Student: Which surface does the binder cover on this Inhibitor I9 domain-containing protein from Hypocreomycetidae?

The target sequence is MHALPILSLTILADALLNPFQFPTVPISTMTDRKKIIYTFDGIEEWQKLNHTVTVIVKEDTGSESWISDRALPPTSHPPPLTLGGIQKLQDLDGVIVKEVVEEK

The starting minibinder is MSEERRREMYEYIENSELFSEEEKEVLKRILREGGKLSEEEFKKLKREAYEVLKNIEMIPAEEANERMSFVVEVFKEAQ

Computed backbone of the complex, before any changes:
């Protein structure tokens, strides 16, 4: 007998796992990218960290270049990053990361 | 720091394609006048320069970084 009642999860042995499990895809995998912008707390932080940030973004996005404004320090608009890439930027003390949110 | 380096930077600015004419003029002013100014006056000059150099125009990030690196050096050498 079984487990049926609760685990009528015959379901389980099966594809029916799919209906429920698909909606509960783990956040940690295959996640889409988010559009962010980044800048630095000040010029000193830019001097110390800009190269590291650039490498992280290149490796995460696969892009060789992106656009930036001409502020001091600049605000940069890379292609969308994975959550892992964003975390790496946020781990750097002195880097400012902001998610781009559409608003009216 | 050295006068020779300052002269090299001035010549670099004159021949640069990274900066507009207005930007070149403010950078040259900083190199020429920065050492003659009080701390307060230099701070004002830097603020004026920021307004000229700051722009919403989007450019390749590598170029923005190159510009920034040079501007930082100009401010450093001017003192």
């Amino acid at each position: 007998m079984h487990a049926l009642p609760i685990l009528s999860l015959t379901i389980l042995a099966d594809a029916l796992l799919n209906p429920f499990q698909f909606p509960t895809v783990p956040i940690s995998t295959m996640t889409d990218r988010k559009k962010i912008i980044y800048t630095f707390d000040g010029i000193e932080e830019w001097q110390k960290l800009n190269h590291t940030v650039t490498v992280i973004v290149k490796e995460d996005t696969g892009s060789e270049s992106w656009i930036s404004d001409r502020a001091l320090p600049p605000t940069s608009h890379p292609p969308p990053l994975t959550l892992g890439g964003i975390q790496k930027l946020q781990d750097l003390d002195g880097v400012i990361v902001k998610e781009v949110v559409e608003e009216k | 720091m050295s006068e020779e380096r300052r002269r090299e930077m001035y010549e670099y600015i004159e021949n640069s394609e990274l900066f507009s004419e207005e930007e070149k003029e403010v950078l040259k002013r900083i190199l020429r006048e920065g050492g003659k100014l009080s701390e307060e006056e230099f701070k004002k000059l830097k603020r004026e320069a920021y307004e000229v150099l700051k722009n919403i125009e989007m450019i390749p990030a590598e170029e923005a970084n190159e510009r920034m690196s040079f501007v930082v050096e100009v401010f450093k050498e001017a003192q």

Tutor: It covers the target's short I67–D69 strand, the loops on either side, and a helix bearing I43, W46, Q47 and N50. All structures and changes in binding here are computed, not measured.

Student: The binder's strand residue I59 makes a backbone hydrogen bond with target S68 and rests against target R70. What does I59V do?

Tutor: Predicted affinity is about the same, so the starting design remains the current lead. Valine keeps both contacts, suggesting that isoleucine's extra carbon adds little.

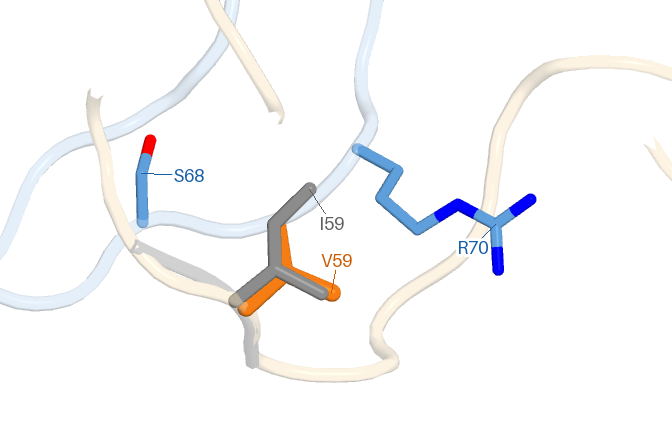
I59V is shown by target S68 and R70, with the old side chain gray, the new one orange and target residues blue. Dashes in these pictures mark polar contacts in a single prediction; a bond that most other predictions lack is treated as absent in the text.

Student: What about N55E? This binder loop residue lies against target R70, and their backbones share a hydrogen bond.

Tutor: Predicted affinity is lower, and the variant has no reliable pose. Glutamate might seem a natural partner for arginine, but asparagine may better support the loop shape that brings the backbones together.

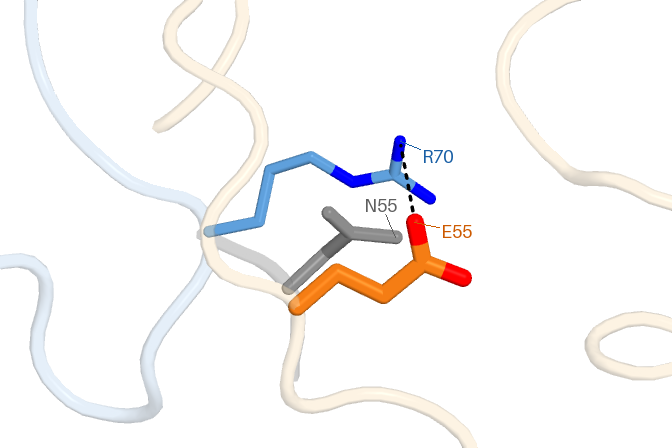
N55E is shown with target R70.

Student: M58, in the binder's strand, touches target I67, S68, D69 and H77. How does M58L fare?

Tutor: There is no real change in predicted affinity. Leucine reaches only I67 and D69, so methionine's other contacts appear dispensable. The current lead keeps M58.

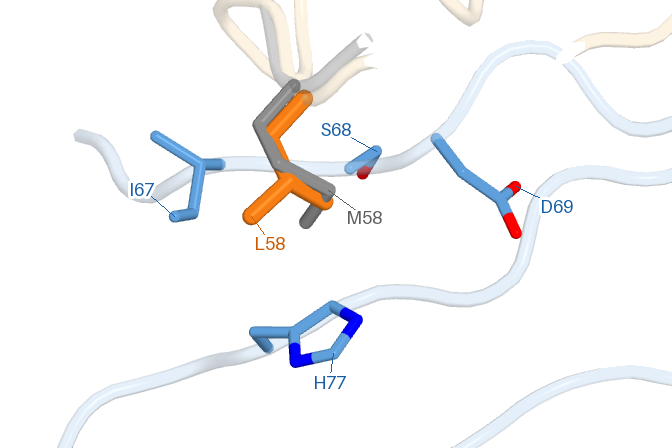
M58L is shown among target I67, S68, D69 and H77.

Student: In the binder's third helix, Y50 sits against target I43 and L72. And Y50R?

Tutor: It leaves predicted affinity essentially unchanged and is not kept. Arginine touches the same pair, perhaps because its hydrocarbon stem can stand in for the ring.

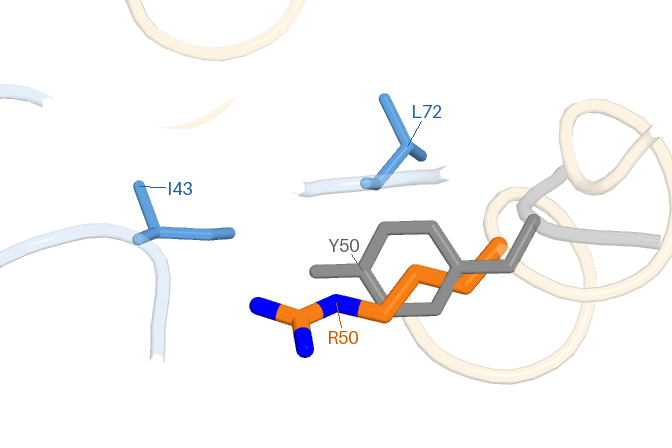
Y50R is shown beside target I43 and L72.

Student: Back at binder I59, with its backbone bond to target S68 and its contact with R70, what happens with I59P?

Tutor: Predicted affinity is far lower, with no dependable pose. Proline lacks the amide hydrogen that valine and isoleucine both have, and it restricts the backbone, so it probably disrupts the strand pairing.

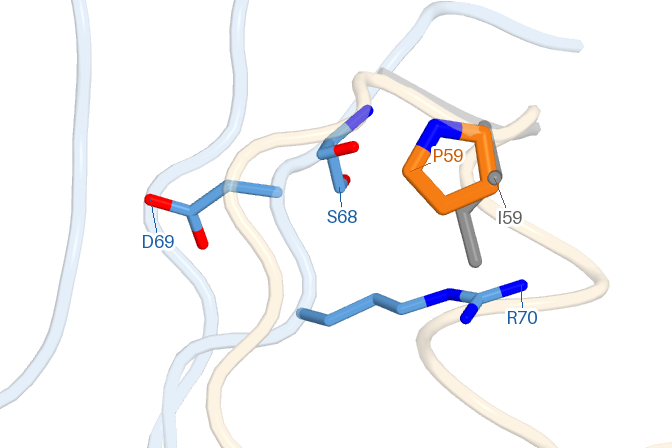
I59P is shown near target S68, D69 and R70.

Student: In the binder's fourth helix, A61 touches target W66 and bonds to its backbone, while R67 lies against the like-charged target R70. What comes of A61I+R67W?

Tutor: Predicted affinity hardly moves, and neither substitution is kept. I61 retains the W66 contacts and reaches target S65, as does a new hydrogen bond from binder E62. W67 rests on R70 and bonds to its backbone. However, binder A64 loses target P74, and binder N65 loses its hydrogen bond to target W46, so gains and losses may cancel.

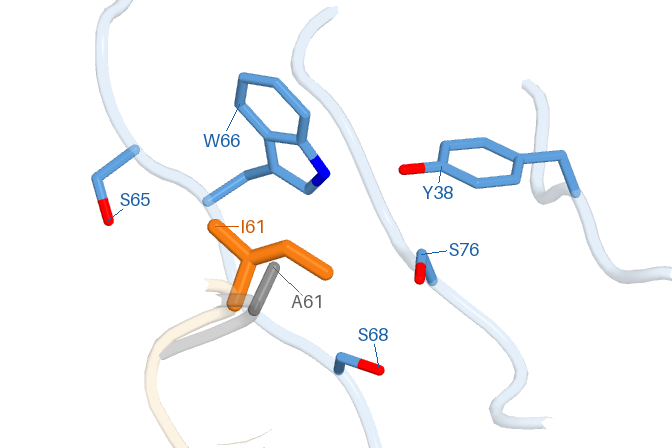
A61I is shown with target S65, W66 and their neighbors.

Student: Binder E57 forms a salt bridge with target R70, M58 covers the target strand, and P60 grazes target W66 and I67. What does E57Y+M58F+P60A give?

Tutor: Much lower predicted affinity. No trustworthy pose emerges. Losing the salt bridge, crowding the strand with a ring, or giving up proline's rigidity could each contribute.

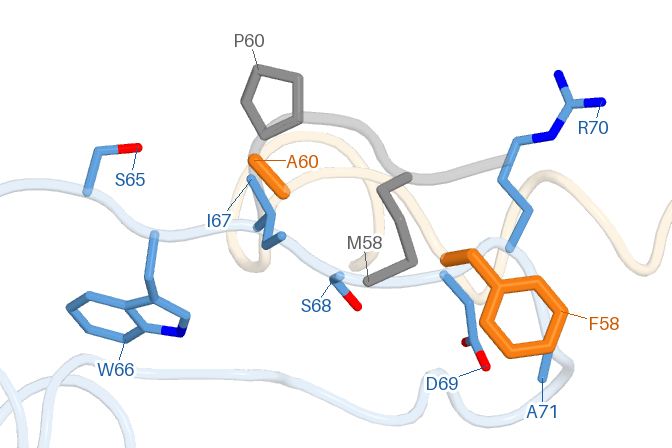
M58F and P60A are laid onto the earlier design's pose, along target S65 through A71.

Student: In the binder's fourth helix, A64 touches target P74 and S69 only brushes target W46. What about A64W+S69W?

Tutor: Predicted affinity is sharply lower, and the binder cannot be placed with confidence. Two large rings may hold the helix away from the target, though either might be enough.

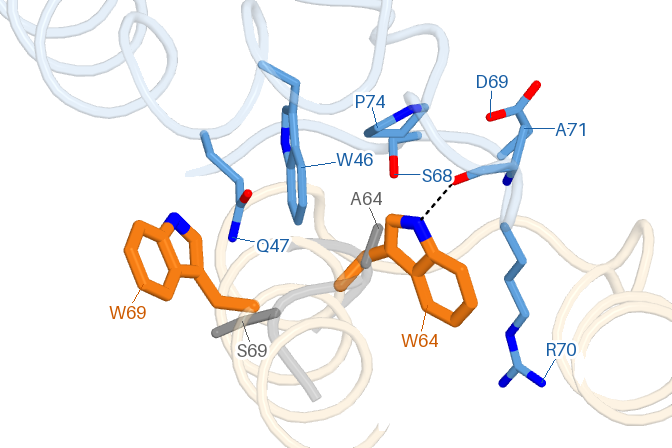
A64W and S69W are shown near target W46, Q47, R70 and P74.

Student: How about M58Q+A61Y+A64T? In the current lead, those binder residues meet the target's strand, W66 and P74, respectively.

Tutor: This variant is far lower in predicted affinity and has no reliable pose. It makes a hydrophobic strand position polar and enlarges two alanines, and those effects cannot be separated.

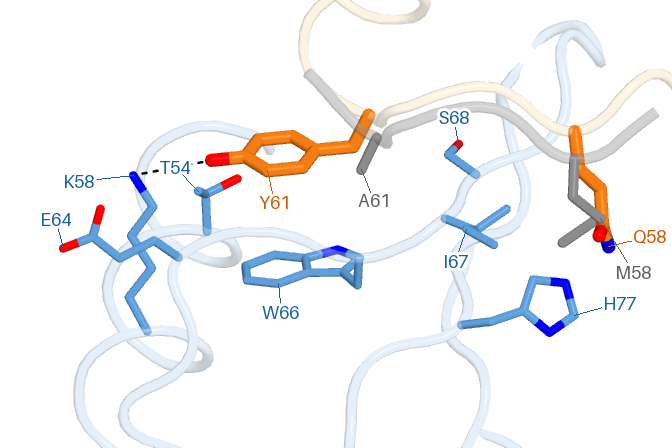
A61Y and M58Q are shown near target W66, I67, S68 and H77.

Student: Binder loop residue K54 hardly reaches target R70, while I59 and R67 lie against it. What is the result of K54N+I59V+R67Y?

Tutor: Predicted affinity is higher, and this becomes the current lead. N54 touches target A71 and hydrogen-bonds to the backbone of L72. Y67 rests on target R70 and L72, V59 keeps isoleucine's contacts, and binder L18 gains a hydrogen bond with R70.

Since I59V alone makes little difference, the gain probably comes from K54N, R67Y or both. Each removes a positive charge near R70 and adds contacts.

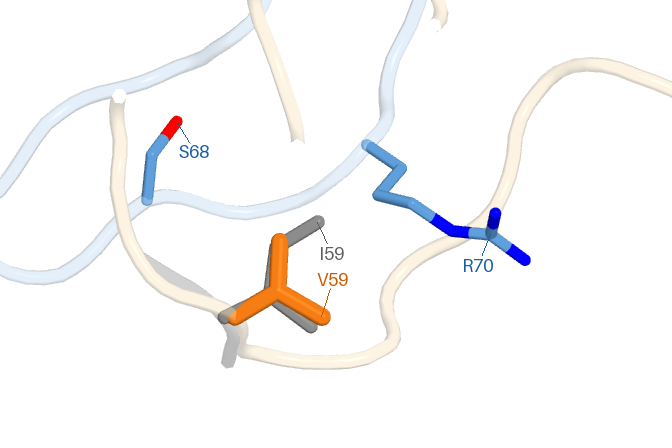
I59V is shown with target S68 and R70.

Student: Binder N55 now bonds to the backbones of target R70 and A71, and V72, in the fourth helix, skims target I43 and Q47. What does N55F+V72L do?

Tutor: Predicted affinity is much lower, with no credible pose. Given N55E, I suspect the loss of asparagine, but V72L may contribute too.

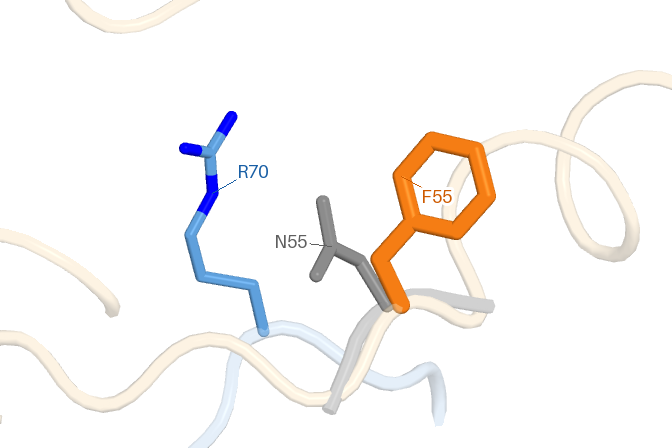
N55F is shown next to target R70.

Student: And M58V+A64F+Y67R? Binder M58 spans the target strand, A64 meets target P74, and Y67 lies on target R70 and L72.

Tutor: Again predicted affinity is far lower, and the pose is uncertain. The variant shortens residue 58, puts a ring at 64 and restores the positive charge beside R70. Crowding and repulsion are plausible causes, but neither is isolated.

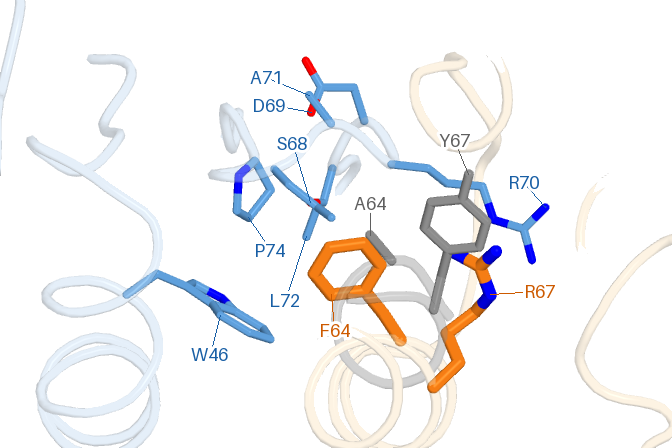
A64F and Y67R are shown near target W46, R70, L72 and P74.

Student: M68, in the binder's fourth helix, contacts target I43, W46, L72, P73 and P74. What happens with M68A?

Tutor: The variant has higher predicted affinity and takes over as the current lead. Alanine touches only W46 and P74, so the contacts alone do not explain the gain. Perhaps methionine is a strained fit, and a small, helix-favoring residue lets the helix settle.

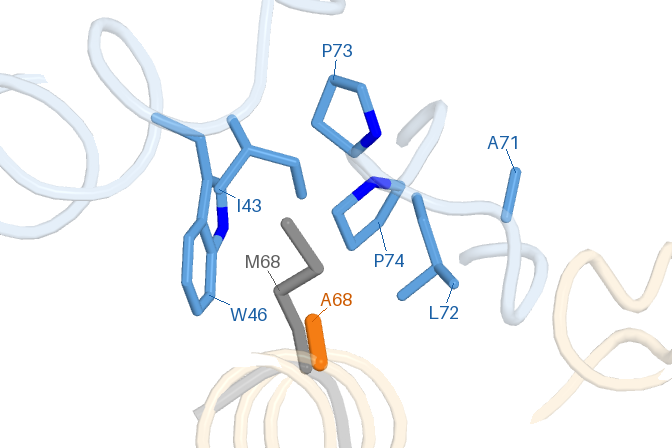
M68A is shown among target I43, W46, L72, P73 and P74.

Student: Binder loop residue F19 has no steady target contact, and A61 still touches and bonds to target W66. How does F19I+A61Q fare?

Tutor: Predicted affinity is higher, and both substitutions enter the current lead. Q61 keeps the backbone bond, lies against target S65 and W66, and adds hydrogen bonds to S65 and the W66 backbone. I19 only grazes target R70, and binder L18 loses its hydrogen bond there. Glutamine's amide seems suited to this polar edge, although F19I could share the credit.

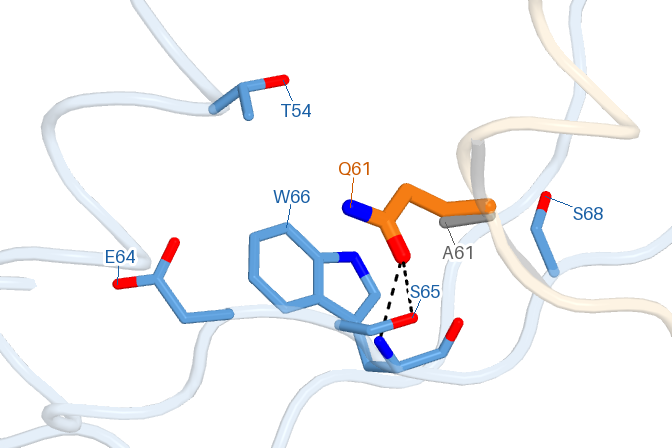
A61Q is shown with target E64, S65, W66 and their neighbors.

Student: Binder N55 and V59 bond to the target backbone at R70, A71 and S68, while A68 touches target W46 and P74. What about N55I+V59T+A68P?

Tutor: Predicted affinity is far lower, and no pose is convincing. The loop loses its asparagine, the strand gains a polar group, and proline probably distorts the helix. Any of these could be responsible.

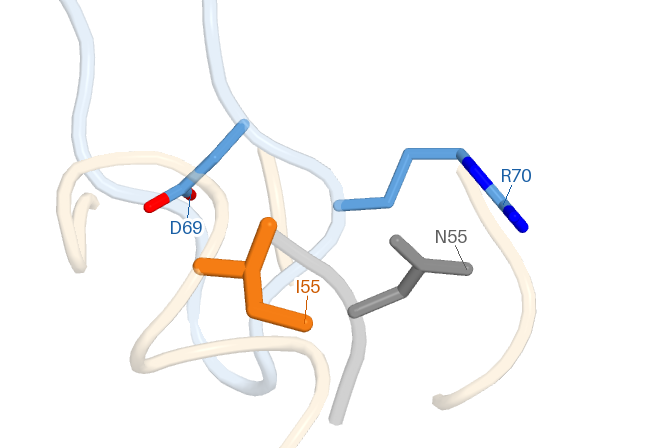
N55I is laid onto the earlier design's pose, beside target D69 and R70.

Student: K24, in the binder's second helix, makes no lasting target contact. Binder E57 has a salt bridge and a backbone bond with target R70. What does K24R+E57Q give?

Tutor: Predicted affinity stays about level, so the current lead stands. R24 has no steady contact either. Q57 keeps the backbone bond and replaces the salt bridge with a hydrogen bond, suggesting that a neutral polar partner suffices here.

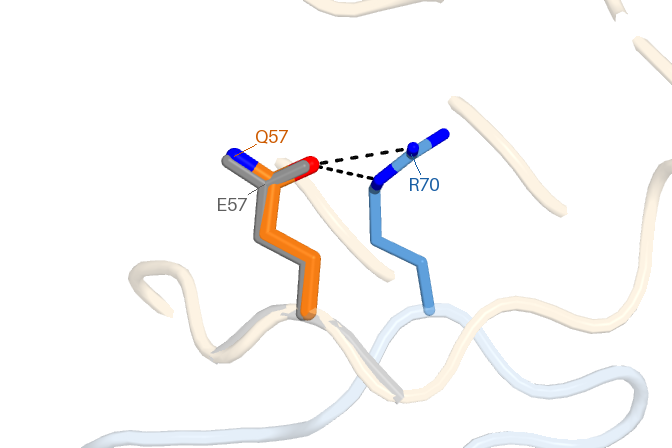
E57Q is shown with target R70.

Student: Which design is best overall?

Tutor: The one carrying F19I+K54N+I59V+A61Q+R67Y+M68A. Its predicted affinity is far higher than the starting design's, and its interface is modelled with confidence.

Its sequence is MSEERRREMYEYIENSELISEEEKEVLKRILREGGKLSEEEFKKLKREAYEVLNNIEMVPQEEANEYASFVVEVFKEAQ

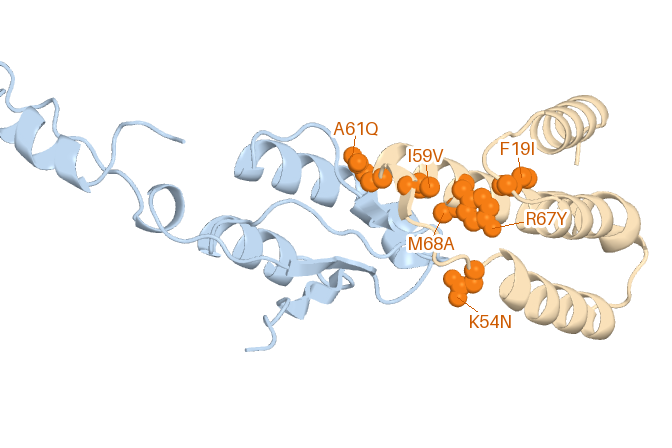
The final complex shows the target in pale blue, the binder in pale orange, and side chains that differ from the start as orange spheres.

Student: What does this target want from a binder?

Tutor: The predictions favor backbone pairing along the target's W66 to A71 stretch, through binder positions 55, 57, 59 and 61. That goes with asparagine at 55, methionine or leucine at 58, and valine or isoleucine at 59.

Target R70 is the hub. The best design surrounds it with acidic E23 and E57 and aromatic Y67, and glutamine also appears to serve at 57. On either side, binder N54 and Q61 offer amides to target L72, S65 and W66, though each arrives alongside other substitutions.

Against target W46 and P74, the predictions favor alanine over methionine at binder 68, with neighboring N65 bonding to target W46 and N50. Small A64 also looks worth keeping, although its replacements all come in combinations.

They argue against proline at binder 59 and glutamate at 55, and less firmly against any other replacement of N55, bulk at 64, or positive charge near target R70.